# Mutations in a minibinder against bacterial DinB

Target, the bacterial damage-inducible protein DinB: MFTSIDDFAVSWKQECGQTQRIFNTLTDASLAQEVSPQDRTLGRIAWHLVTVIQEMVSRTGLKLEEPEPSEPIPATAKEIADQYAKTTNALLEAVQSQWTDQTLLEVKDMYGQSWPNGLTLELLISHQTHHRGQMTVLMRQAGLVVPGVYGPAREEWKTFMNMEAPAL

Starting binder, 87 residues: HKLTLKEKREILKELLKEFKKVVNEDEAYNLSDYIENIDKANMDDLKNIYYLVKYYKDDLSEEFYDALKEILGQIGKDVQIAIMKKR

Structure prediction before any mutation:
Amino acid sequence: MFTSIDDFAVSWKQECGQTQRIFNTLTDASLAQEVSPQDRTLGRIAWHLVTVIQEMVSRTGLKLEEPEPSEPIPATAKEIADQYAKTTNALLEAVQSQWTDQTLLEVKDMYGQSWPNGLTLELLISHQTHHRGQMTVLMRQAGLVVPGVYGPAREEWKTFMNMEAPAL
Amino acid sequence: HKLTLKEKREILKELLKEFKKVVNEDEAYNLSDYIENIDKANMDDLKNIYYLVKYYKDDLSEEFYDALKEILGQIGKDVQIAIMKKR
């Protein structure tokens, strides 16, 4: 869990940067991609990552601008990506202006469990990384060239670095 | 003569100051942070910038886009080679 606002800021910027480049790769057509009709679409998962930020921190006492509605999903990939950038920047600014390291130790009622605000911030990142993994698979299924997360994607060796990729 | 990694990063810095004028307010804010810390930009920073440049490709001249892509690729290659040598 986080016990330092500055440590959270470093981690949040790093993780959101990786997620932002994923969001910037989405196309309007790709938003309909699904594993099955009974499962969430790529657009639904992407929008969930935007709306969950305010939804989760609302239980902590952090004051953040009114969230976008969970329904309907925005019609365009650009709107989703722009709103992700706006919401993630707004969260960091709110945390840095409203909270201290001591605030991270305060225990709140979260979904019927009691845990400190520092754990809530860690779970925001962990939950995001989980769904980001789901998004990258769906994006490959939709035919997109997907940015690498934590390492180069297969295309980035050639197209970004002009190098040959190592064998798998 | 061949450009050093430091010289490539200074070229990127100047190109990013111009690119910042093209992007939206939230992304301009993020680019300012990259510009201030360009000497320390790691592979993730370079990739974030690279994909942002691609995102705005249609708002850039072909020449400016190609210049940004080329310098980012050269720096990315230099950084990746250094990573592989640190075993």

The site combined a helical face of the target, including G17, R21, N24, A85 and N89, with a hydrophobic patch near its C-terminus, formed by W157, F160, M161 and M163. In the starting design, binder helix 2 met the helical face, helix 4 met the patch, and helix 3 spanned the two. All structures and binding effects described here were computed, and none was measured.

## K47L/Q80M

Binder K47, in helix 3, lay against target F160 and the similarly charged R21, while forming a salt bridge with E156 and a hydrogen bond to the G151 backbone. Binder Q80, in helix 4, touched target W157, M161 and M163.

K47L/Q80M yielded a binder predicted to be tighter, which became the parent sequence. L47 packed against target R21, E156 and F160, and M80 added target P152 to the glutamine's contacts. Relief of charge repulsion and better hydrophobic packing may both have helped, but neither mutation was tried alone.

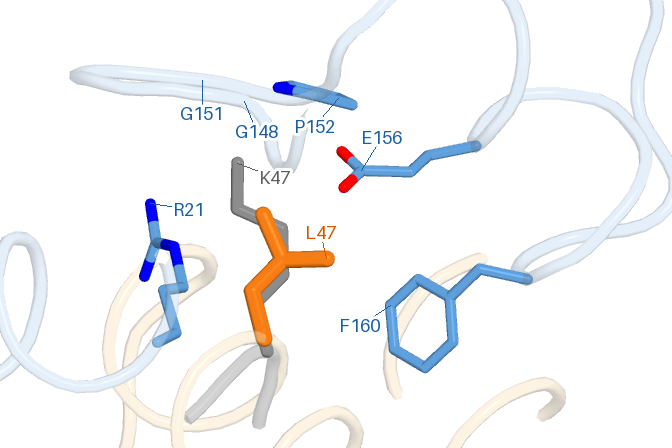
K47L among target R21, G151, E156 and F160, with the old side chain gray, the new one orange and target residues blue. Dashes in these pictures mark polar contacts in a single prediction; some don't hold up in repeat predictions, and the text doesn't count them.

## Y55H

In the parent sequence, Y55 of helix 3 rested on target N24 and hydrogen-bonded to D82.

Carrying Y55H, the binder was predicted to bind about as well as the parent, which was kept. H55 had no stable contact with the target, suggesting that the tyrosine's interactions contributed little.

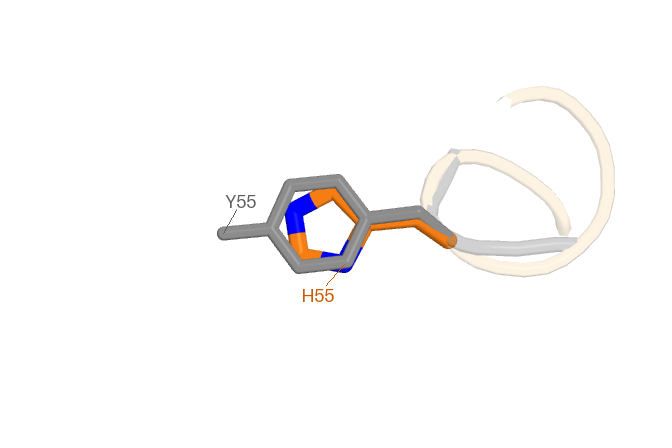
Y55H, with the old binder overlaid on the new pose and no target residue near enough to draw.

## L46F/M80L

Binder L46, in helix 3, only grazed target F160, while binder M80 lay against target P152, W157, M161 and M163.

Predicted binding by the L46F/M80L variant trailed that of the parent, and both mutations were dropped. F46 still hardly reached the target, and L80 lost target P152. Binder M43 and M84 also lost their packing on the target. A looser fit over the hydrophobic patch was the likely cause, though neither mutation could be singled out.

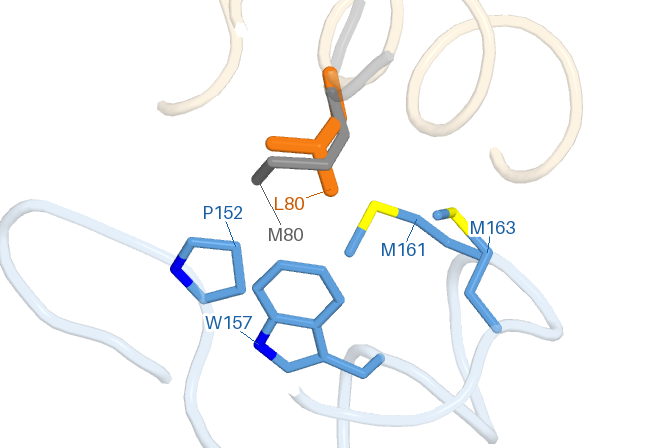
M80L beside target P152, W157, M161 and M163.

## Y55K

Binder Y55, the partner of target N24 and D82, was changed to a flexible, positively charged lysine.

Y55K yielded a binder computed to be equivalent to the parent and was not retained. Lysine could in principle have paired with target D82, but it found no lasting partner. As with histidine, losing the tyrosine's contacts seemed to cost little.

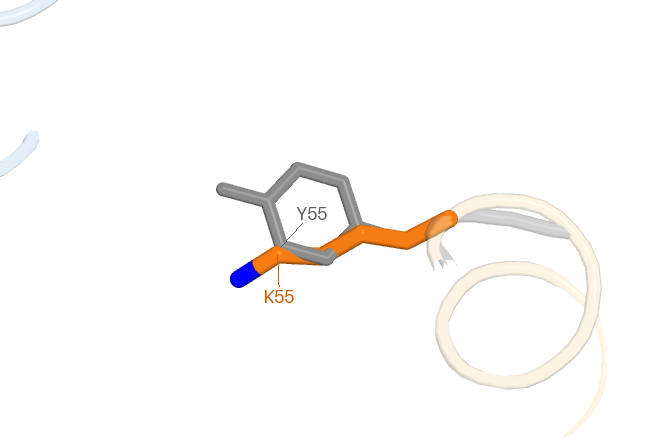
Y55K, with the old binder superimposed on the new pose and no target residue within drawing range.

## L46Y/L72F

Binder L46 and L72, in helices 3 and 4 respectively, each made only glancing contact with target F160.

Carrying L46Y/L72F, the binder was predicted to be weaker, so the parent stood. F72 packed against target F160 while Y46 remained marginal, and binder M43 and M84 again lost their packing. One or both larger rings may have disturbed the fit of the two helices against the patch.

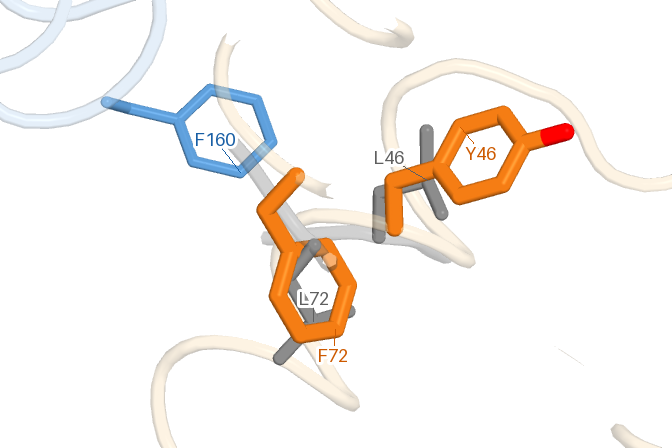
L46Y/L72F around target F160.

## M43H

Binder M43, in helix 3, sat against target P152 and M161.

Modelled binding by the M43H variant resembled that of the parent, and methionine stayed. H43 kept target M161 and exchanged P152 for F160, while binder D44 lost a backbone hydrogen bond to target R21. Gains and losses may have roughly cancelled.

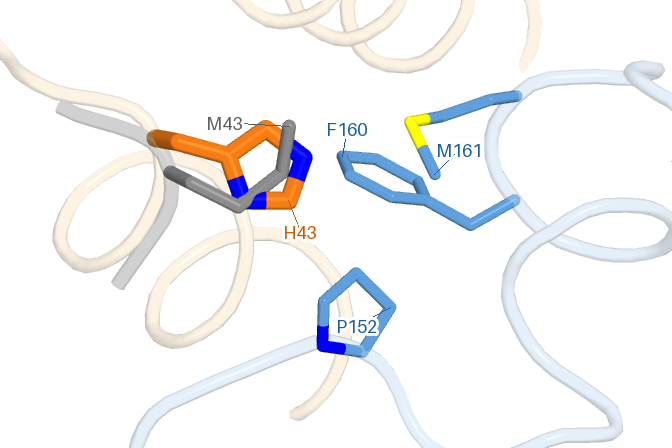
M43H near target P152, F160 and M161.

## M43R/Y55H

This variant replaced both binder M43, next to target P152 and M161, and binder Y55, next to target N24 and D82.

M43R/Y55H yielded a looser binder in the prediction and was discarded. R43 retained only target P152, H55 touched target N24 and hydrogen-bonded to its backbone, and binder M84 lost target W157. Since Y55H alone had been neutral, the likelier cause was arginine, whose charge would be poorly suited to a nonpolar patch.

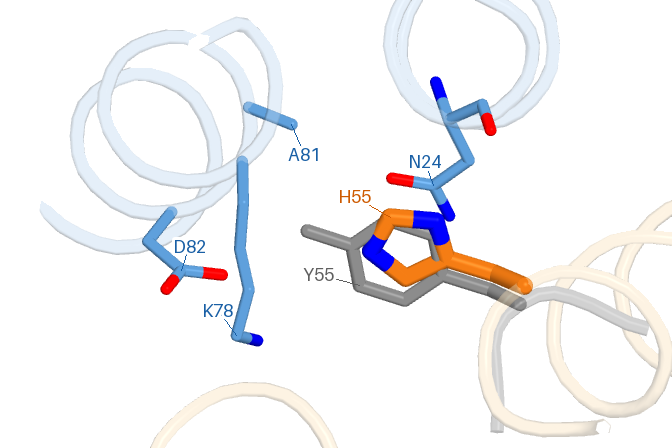
Y55H in the double variant, with target N24, K78, A81 and D82.

## M84L

Binder M84, in helix 4, leaned on target W157.

With M84L, the binder was expected to bind no differently from the parent, which remained in place. L84 preserved the contact, so either nonpolar side chain appeared adequate against the tryptophan.

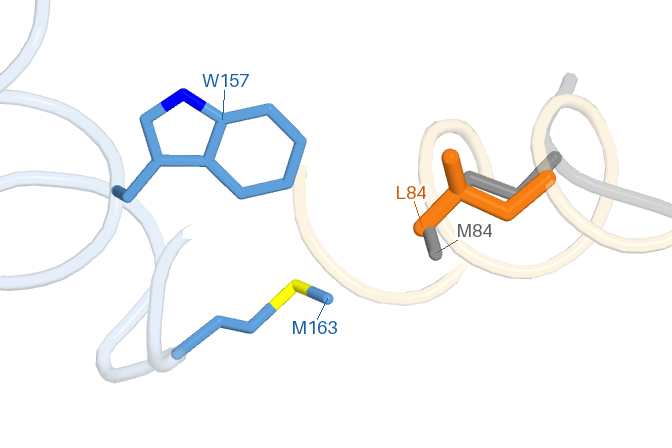
M84L with target W157 and M163.

## G73V

Binder G73, in helix 4, scarcely reached target F160 and M161.

Computed binding by the G73V variant matched that of the parent, and the mutation was not carried forward. V73 packed against both residues, and binder K77 gained target M161, while binder M43 traded target P152 for F160. The contacts did not make clear why the added packing brought no benefit.

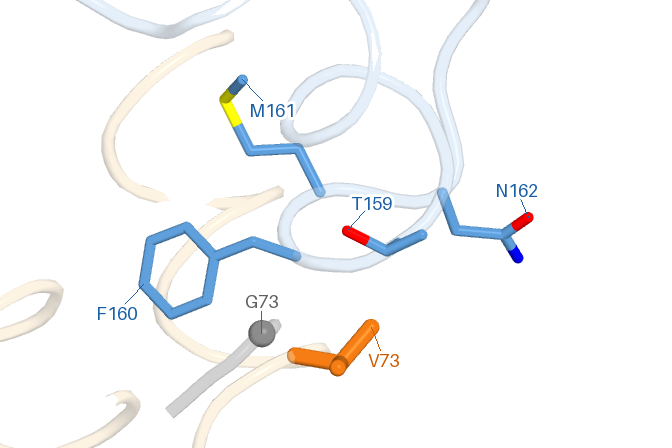
G73V facing target T159, F160, M161 and N162.

## D44N

Binder D44, in helix 3, touched target Q18 and held R21 through a salt bridge and a backbone hydrogen bond.

D44N yielded a binder with about the parent's predicted affinity, and aspartate was kept. N44 still touched target Q18 and hydrogen-bonded to R21, suggesting that a neutral polar group could stand in for the charge.

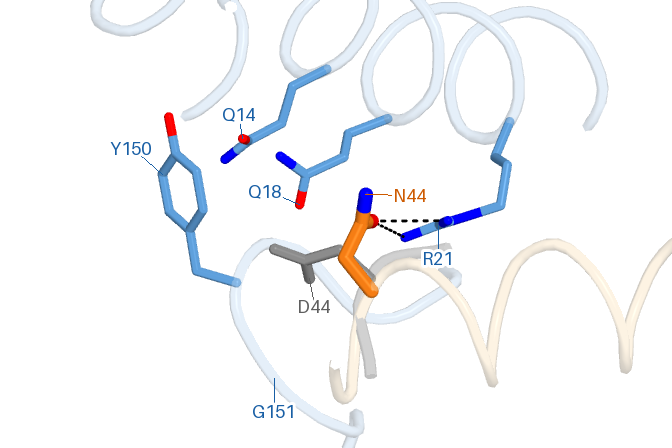
D44N near target Q14, Q18, R21, Y150 and G151.

## M43F

Binder M43, still in contact with target P152 and M161, was changed to phenylalanine.

Carrying M43F, the binder was predicted to be stronger and became the new parent sequence. F43 kept both contacts and added target F160. A nonpolar ring able to cover proline, phenylalanine and methionine together probably suited this surface better than the smaller, more polar histidine or the charged arginine.

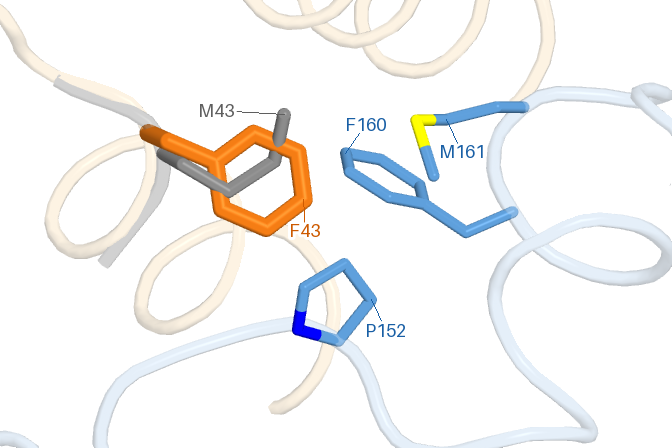
M43F against target P152, F160 and M161.

## E27Y

Binder E27, in helix 2, only brushed target Q20 and A85.

Predicted binding by the E27Y variant far surpassed that of the parent, and the mutation was carried forward. Y27 packed against target Q20, D82 and A85 and hydrogen-bonded to N24 and D82. Binder N30 also gained a hydrogen bond to target N89. The ring likely filled unused space while its hydroxyl satisfied polar neighbours. Removing a negative charge near target D82 may have helped too.

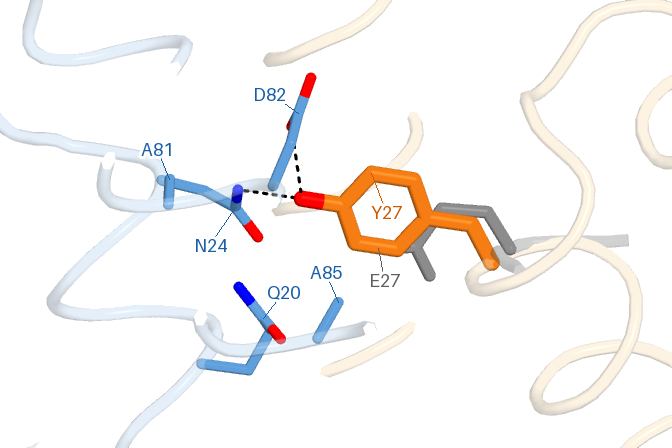
E27Y among target Q20, N24, A81, D82 and A85.

## L47F

Binder L47 was nestled against target R21, E156 and F160.

L47F yielded a binder modelled as far looser, so leucine stayed. F47 additionally reached target G148 and P152, and binder M80 touched target M163. However, binder Y27 lost its hydrogen bond to target D82, binder D44 its backbone hydrogen bond to target R21, and binder D26 its contact with target A85. The ring was probably too bulky, shifting the binder away from interactions elsewhere.

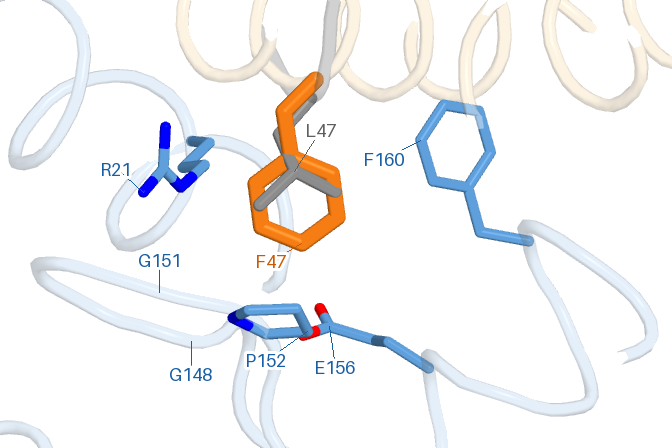
L47F among target R21, G148, P152, E156 and F160.

## N48Q

Binder N48, in helix 3, lay over target G17 and hydrogen-bonded to R21.

Carrying N48Q, the binder was predicted to be weaker than the parent and was set aside. Q48 touched both target residues but lacked the hydrogen bond. Its extra methylene probably moved the amide out of bonding position.

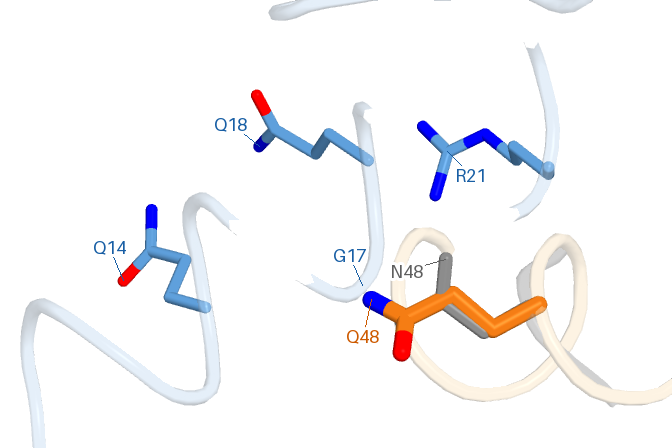
N48Q beside target Q14, G17, Q18 and R21.

## N48E

Binder N48, with its contact to target G17 and hydrogen bond to R21, was changed to glutamate.

Predicted binding by the N48E variant fell far behind that of the parent, and asparagine was retained. E48 touched only target G17 and formed no salt bridge with R21. Like glutamine, it was probably too long, and an unpaired charge at the interface may have added a desolvation cost.

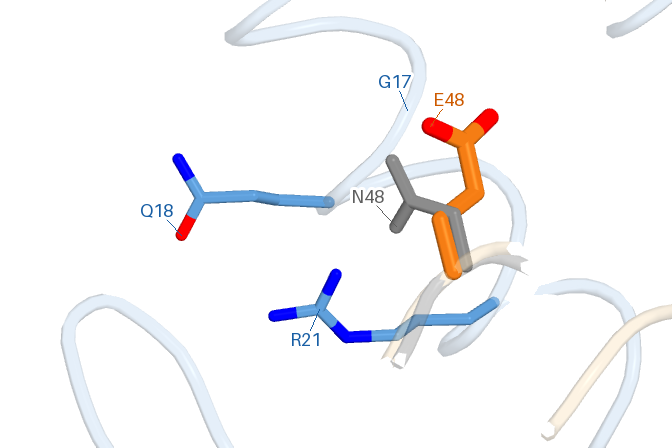
N48E beside target G17, Q18 and R21.

## Final design and what the target favored

The best design carried E27Y/M43F/K47L/Q80M and was predicted to bind far better than the starting binder.

Final sequence: HKLTLKEKREILKELLKEFKKVVNEDYAYNLSDYIENIDKANFDDLLNIYYLVKYYKDDLSEEFYDALKEILGQIGKDVMIAIMKKR

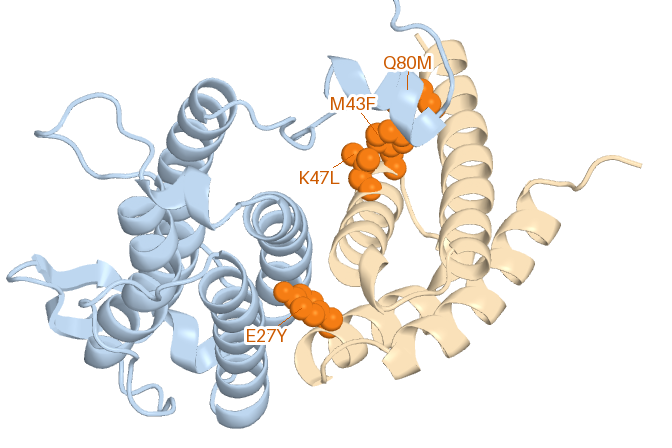
The final complex, with the target pale blue, the binder pale orange and the mutated side chains as orange spheres.

On the target's helical face, the predictions favored tyrosine at binder position 27, combining ring packing with hydrogen bonds to target N24 and D82. Around target R21, they favored a medium-sized hydrophobic residue at binder position 47, leucine, and the short amide of asparagine at 48. Against the C-terminal patch, they favored nonpolar binder side chains: phenylalanine at 43 and methionine at 80, although the latter was only assessed alongside other mutations. Binder positions 44, 55, 73 and 84 tolerated the single mutations tried without improving.

The predictions argued against a bulky ring at binder position 47, a longer or negatively charged side chain at 48, and probably a positive charge at 43. Both variants with an aromatic residue at 46 also fared worse, though each carried a second mutation. Extra contacts alone did not ensure better predicted binding, especially when established ones were lost elsewhere.